User: The target is a DUF4180 domain-containing protein from Bacteroidota: MGDLYNQDFDSVVIHEKNIIPHFFDLKTGIAGEILQKFAQYRLPLVVIGDFSKYKSGSLEAFILESNKGRHINFRTSIAEALRQ

The starting design is a 64-residue minibinder: MRLVIIYENEKGKLVAYILDDKGNIYKLEADDSYSILIAVLKFPKENFPKVKEEEYEELKEYLQ

A model of the two together, with the target as the first chain:
């Protein structure tokens, strides 16, 4: 059930080096808690960094699946995020 | 579109700039990203100090 209530989206942009390190340790629940709140406020989150270094299956799948939507996105630069 | 950009300043503190649709710029600082991310979600932007455009100038170049 995907309802769109507004035509403009706010965005929060942060570099991966500045996000909490346990964010990428999925079993801590920190990523889930943050993303649940961003979903509640309908506020997209963009994380900038080099994600090729994350080769574990669950984390890699999380990043790939997230990039299919607009809830949280992992991009290599701010210019790339703004361009597309 | 409203944009929040979080970066680390020269002192190692995280700074968030919040730009609204009317050109107002608000600022908040914290020692960790969790505090900033939650604060941005929980509080209206008017609760944070407004800043002058020249304080924001460095970050505008990253947006272009």
């Amino acid at each position: 059930m995907g309802d769109l209530y507004n035509q403009d989206f706010d965005s929060v942009v942060i570099h991966e080096k500045n996000i909490i390190p346990h964010f990428f340790d999925l079993k801590t629940g920190i990523a889930g808690e943050i993303l649940q709140k961003f979903a509640q406020y309908r506020l997209p989150l963009v994380v900038i960094g080099d994600f090729s270094k994350y080769k574990s299956g669950s984390l890699e799948a999380f990043i790939l699946e997230s990039n299919k939507g607009r809830h949280i996105n992992f991009r290599t630069s701010i210019a790339e995020a703004l361009r597309q | 579109m409203r944009l929040v950009i979080i970066y680390e300043n020269e002192k190692g503190k995280l700074v968030a700039y919040i730009l609204d649709d009317k050109g107002n710029i608000y600022k908040l600082e914290a020692d960790d990203s969790y505090s900033i991310l939650i604060a941005v979600l929980k509080f209206p932007k008017e609760n944070f100090p407004k800043v002058k455009e020249e304080e924001y100038e460095e970050l505008k170049e990253y947006l272009q």

How does it sit?

Expert: Its first strand pairs with a target strand, Val4 and Ile6 making backbone hydrogen bonds to the target's Ser11 and Val13. Its first helix lays Tyr34, Leu37, Ile38 and Leu41 against a largely hydrophobic target surface that includes Ile20, Ile34 and Phe38. All structures and effects on binding here are computed predictions, not measurements.

User: The first round changes the binder's first strand with Arg2Glu. What happens?

Expert: It ranks about the same, so Arg2 stays. The salt bridge to target Asp10 goes, but glutamate rests against target Phe9 and pairs its backbone with Asp10 and Ser11, which may compensate.

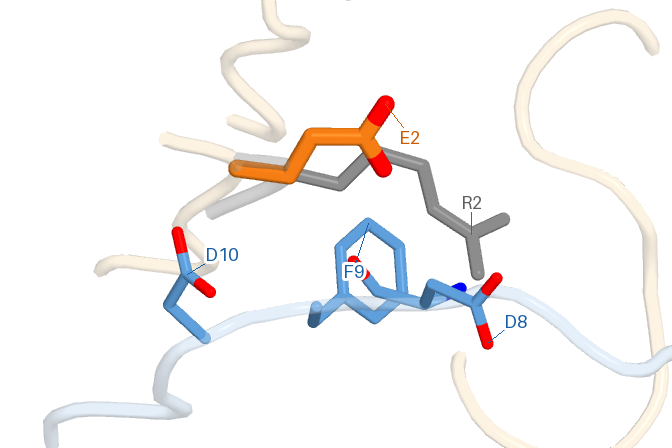
Arg2Glu beside target Asp8, Phe9 and Asp10, with the old side chain gray, the new one orange and target residues blue. Each close-up shows one of several predicted models, with close polar atoms joined by dashes; the description keeps to bonds found in a majority of the models.

User: What about Leu37Trp, in the first helix?

Expert: Predicted binding is far weaker, and the change is dropped. Leucine fits against target Ile34 and Phe38, whereas the variant has no reliable placement. The much larger indole probably lacks room.

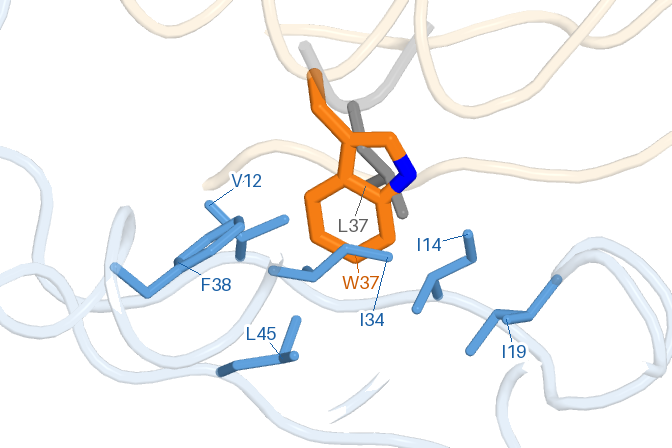
Leu37Trp with target Ile14, Ile19, Ile34 and Phe38.

User: And Val4Ile, in the pairing strand?

Expert: It ranks better and becomes the working design. Isoleucine keeps the backbone pairing and the contact with target Val12, and also reaches target Phe9. Binder Ile6 now meets Val12 too, although binder Ser33 loses a hydrogen bond. The extra carbon seems to fill hydrophobic space while retaining the branched shape that suits strands.

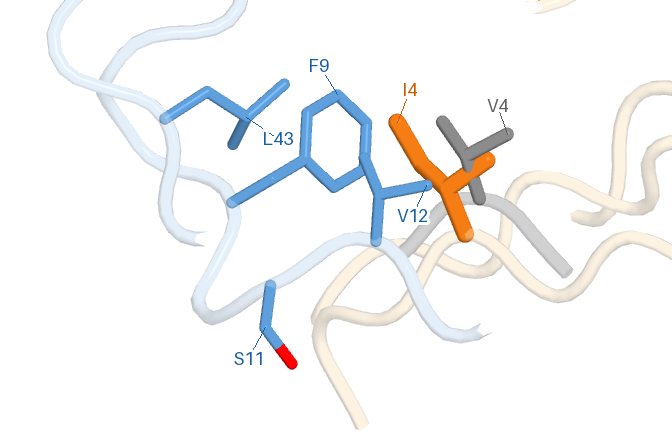
Val4Ile with target Phe9, Ser11, Val12 and Leu43.

User: How does Ile18Leu/Lys42Glu fare, in the second strand and first helix?

Expert: The pair is predicted to bind more tightly, and both join the working design. Leu18 touches target Phe9 as isoleucine did. Lys42 only grazed the target, while Glu42 forms a salt bridge with target Lys37 and leans on target Tyr41. Binder Asp20 and Lys45 gain contacts too. The charge pairing is an appealing explanation, but neither change is tested alone.

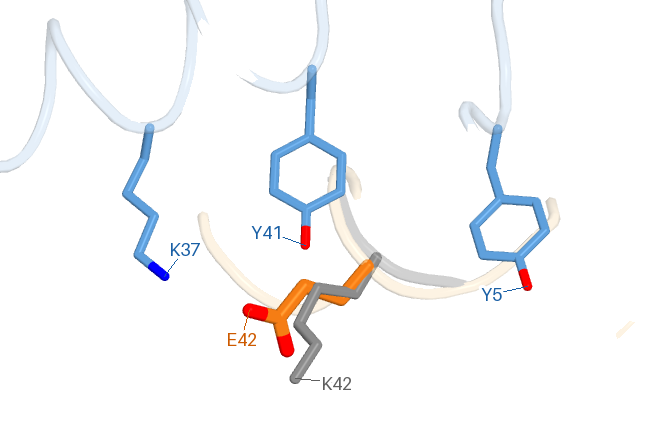
Lys42Glu with target Tyr5, Lys37 and Tyr41.

User: What does Ile6Leu/Tyr62Phe do, in the first strand and second helix?

Expert: It scores far below the working design and is discarded. Ile6 lay against target Val12 and Ile14 and paired with Val13, while Tyr62 touched target Ile78. The variant cannot be placed with confidence. Moving the branch point at position 6 may spoil the strand's fit, though the lost hydroxyl could also matter.

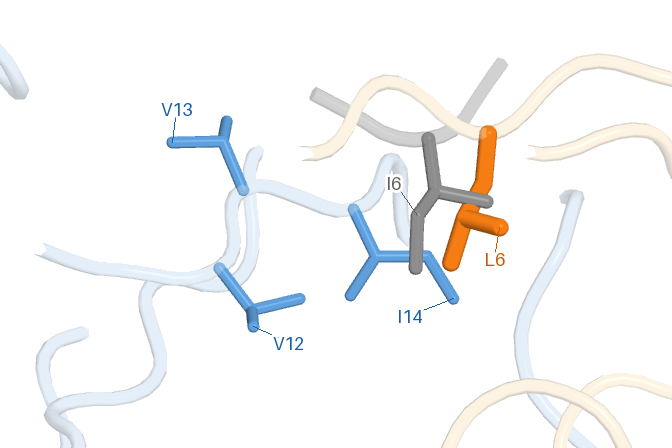
Ile6Leu with target Val12, Val13 and Ile14.

User: And Leu41Pro, in the first helix?

Expert: It ranks far worse, so leucine remains. Leu41 nestles among target Lys37, Phe38, Tyr41 and Leu43; with proline, no dependable complex emerges. Proline offers less hydrophobic reach and lacks the backbone NH a helix uses, so both packing and shape probably suffer.

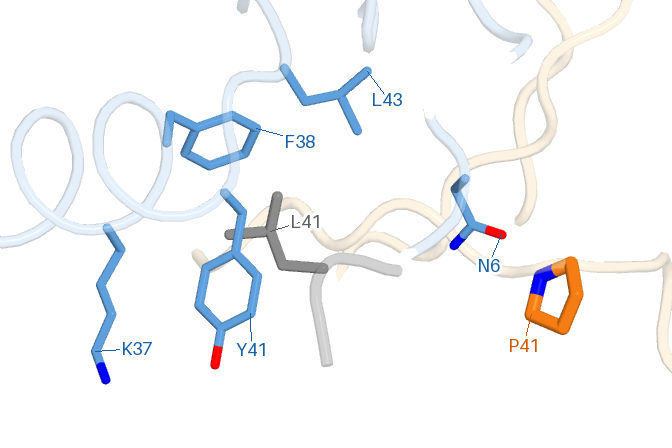
Leu41Pro laid onto the earlier design's pose, with target Lys37, Phe38, Tyr41 and Leu43.

User: What comes of Tyr62Glu, in the second helix?

Expert: The score is essentially unchanged, and Tyr62 is retained. Glutamate merely brushes target Ile78, where the ring had rested, so that contact appears dispensable. This casts suspicion on Ile6Leu in the earlier pair, without proving it.

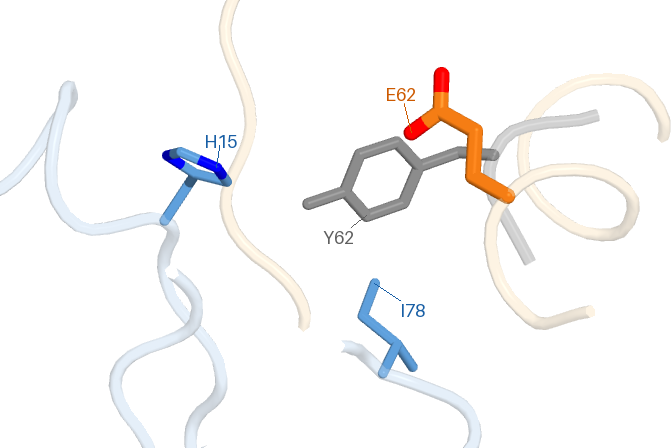
Tyr62Glu with target His15 and Ile78.

User: How about Val40Ala, in the first helix?

Expert: Predicted binding is much weaker, and Val40 stays. Its backbone hydrogen bond to target Asn6 disappears, as do binder Ile6's contact with target Val12 and binder Asp20's with target Phe9. Alanine has the same backbone groups, so valine's bulk presumably helps position this region.

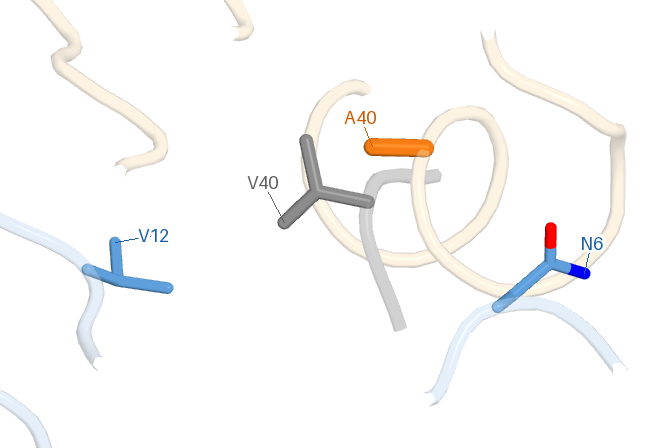
Val40Ala with target Asn6 and Val12.

User: And Leu18Ile/Leu41Ile, in the second strand and first helix?

Expert: Together they score far below the working design, which keeps both leucines. Ile18 has no steady hold on target Phe9, and Ile41 retains target Lys37, Phe38 and Tyr41 but misses Leu43. Side-chain shape seems to matter beyond hydrophobicity, though the two effects cannot be separated.

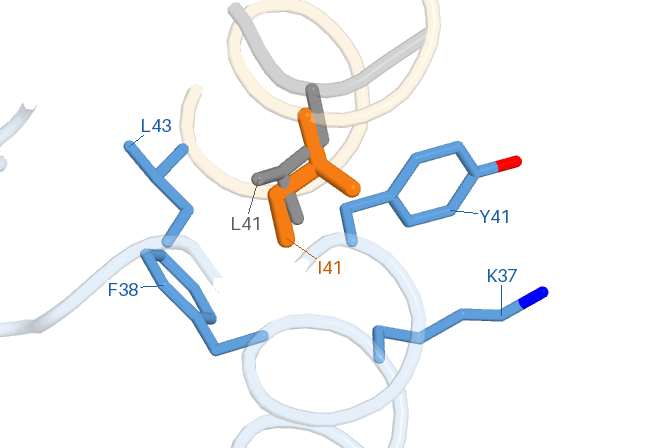
Leu41Ile with target Lys37, Phe38, Tyr41 and Leu43.

User: What happens with Leu3Arg, in the first strand?

Expert: Predicted binding is stronger, and Arg3 enters the working design. Leucine touched target Val13 and Leu82. Arginine keeps the Leu82 contact, forms a salt bridge with target Asp10, and hydrogen-bonds to target Ser11 and the backbone of Leu82 and Gln84. Its long stem and charged tip appear to suit a spot combining hydrophobic surface with oxygen atoms.

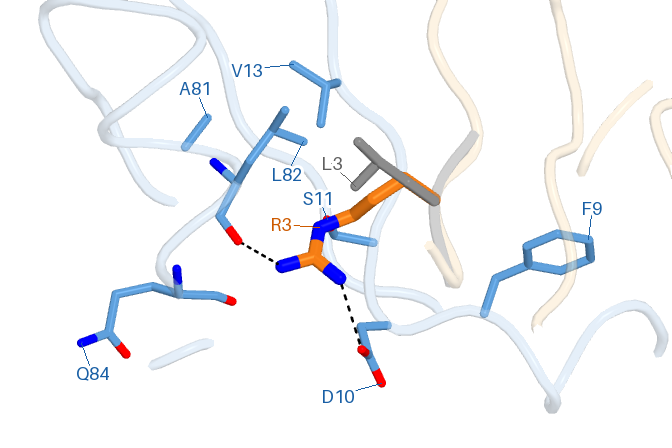
Leu3Arg with target Asp10, Ser11, Val13, Leu82 and Gln84.

User: And Asp20Asn, in the second strand?

Expert: It ranks far worse and is set aside. Asp20 touches target Phe9 and sits near the like-charged target Asp8, while asparagine only skims target Gln7. Binder Arg3 also loses its salt bridge, and binder Val40 its bond to target Asn6. Removing a repulsion would normally help, and the contacts don't explain why this small swap unsettles so much.

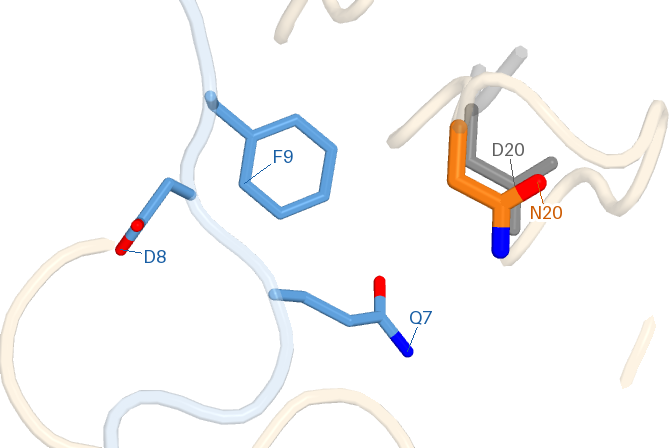
Asp20Asn with target Gln7, Asp8 and Phe9.

User: What about Glu8Lys/Lys45Asn, in the first strand and the loop after the first helix?

Expert: This variant is predicted to bind far more weakly, and neither change is kept. Binder position 8 hardly reaches target Asn18 either way. Lys45, however, had a salt bridge to target Asp8, a backbone hydrogen bond to target Asn6 and contact with target Phe9, none of which asparagine sustains. That makes position 45 the likelier cause.

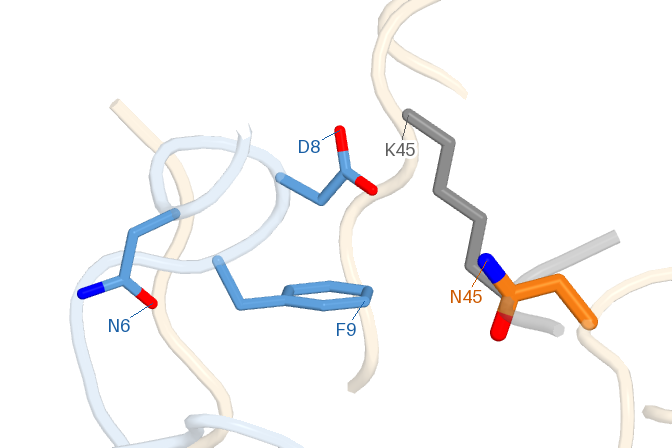
Lys45Asn with target Asn6, Asp8 and Phe9.

User: How does Leu14Lys/Glu42Lys do, in the second strand and first helix?

Expert: It ranks far worse, leaving the working design as it is. Lys14 still touches target Asn18, as leucine did. Lys42 gives up the salt bridge to target Lys37 and the contact with target Tyr41, and binder Arg3 loses its links to target Asp10 and Ser11. This fits a preference for an acid at 42, although Lys14 may contribute.

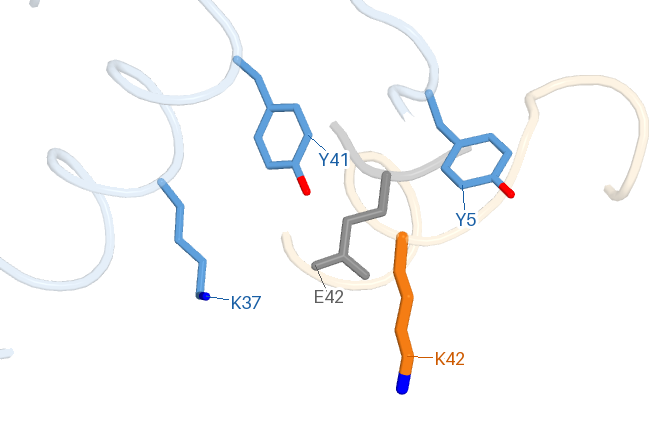
Glu42Lys with target Tyr5, Lys37 and Tyr41.

User: And Leu41Glu, in the first helix?

Expert: Predicted binding is far weaker, so it is not adopted. Leucine's contacts with target Lys37, Phe38, Tyr41 and Leu43 give way to an uncertain pose. Glutamate suits helices, so the likely problem is burying a charge in this hydrophobic patch, even with a lysine nearby.

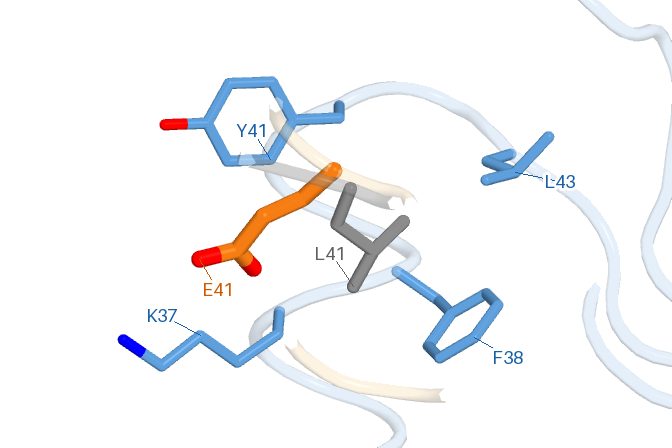
Leu41Glu with target Lys37, Phe38, Tyr41 and Leu43.

User: What does Lys45Thr do, in the loop after that helix?

Expert: It scores far below the working design, and Lys45 stays. Threonine holds none of lysine's contacts with target Asn6, Asp8 and Phe9, and binder Arg2 loses its salt bridge to target Asp10. As with asparagine, a short neutral side chain seems unable to replace lysine's reach and charge.

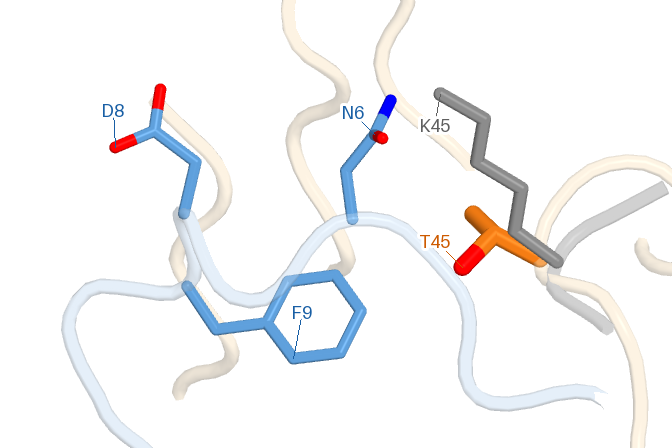
Lys45Thr with target Asn6, Asp8 and Phe9.

User: And Leu19Ala/Tyr62Phe, in the second strand and second helix?

Expert: The pair ranks worse and is not carried forward. Position 19 only grazes target Phe9 before and after, and Phe62 loses tyrosine's faint contact with target His15 and Ile78. Binder Arg2's salt bridge also goes. Such marginal contacts at the changed positions explain little; alanine may loosen the binder's own packing.

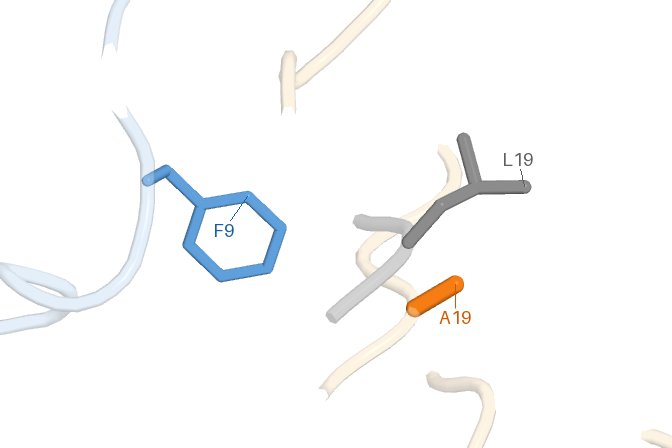
Leu19Ala with target Phe9.

User: Which design comes out best overall?

Expert: The one carrying Leu3Arg/Val4Ile/Ile18Leu/Lys42Glu, which ranks far better than the start and has a confidently predicted interface: MRRIIIYENEKGKLVAYLLDDKGNIYKLEADDSYSILIAVLEFPKENFPKVKEEEYEELKEYLQ

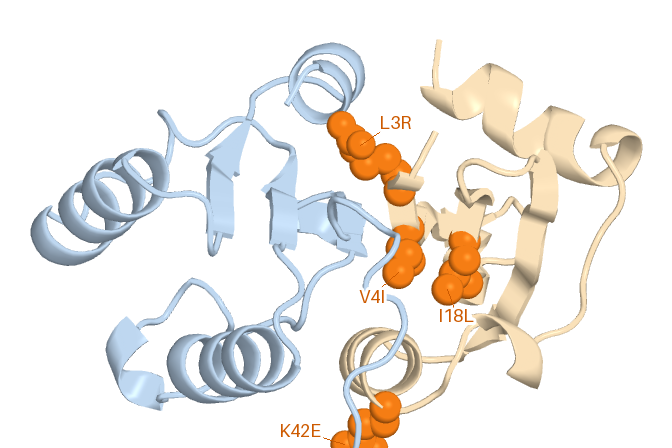
The whole final complex, with the target pale blue, the binder pale orange and side chains that differ from the start as orange spheres.

User: So what does this target want from a binder?

Expert: The predictions favor a strand paired with target Ser11 and Val13, with isoleucine at binder positions 4 and 6 covering target Phe9, Val12 and Ile14. In the helix they favor leucine at 37 and 41 against the patch around target Phe38, and valine over alanine at 40.

Around that core, they favor charges matched to the target: binder Arg3 for its Asp10 and nearby backbone, binder Lys45 for its Asp8, and probably binder Glu42 for its Lys37. Binder Asp20 is worth keeping despite its acidic neighbor, while Leu18 is supported only by paired changes. Positions 2 and 62 tolerate glutamate where tested.

The predictions argue against tryptophan at 37, proline or an acid at 41, asparagine at 20 and short neutral side chains at 45. Even swaps between leucine and isoleucine at 6 and 41 deserve caution.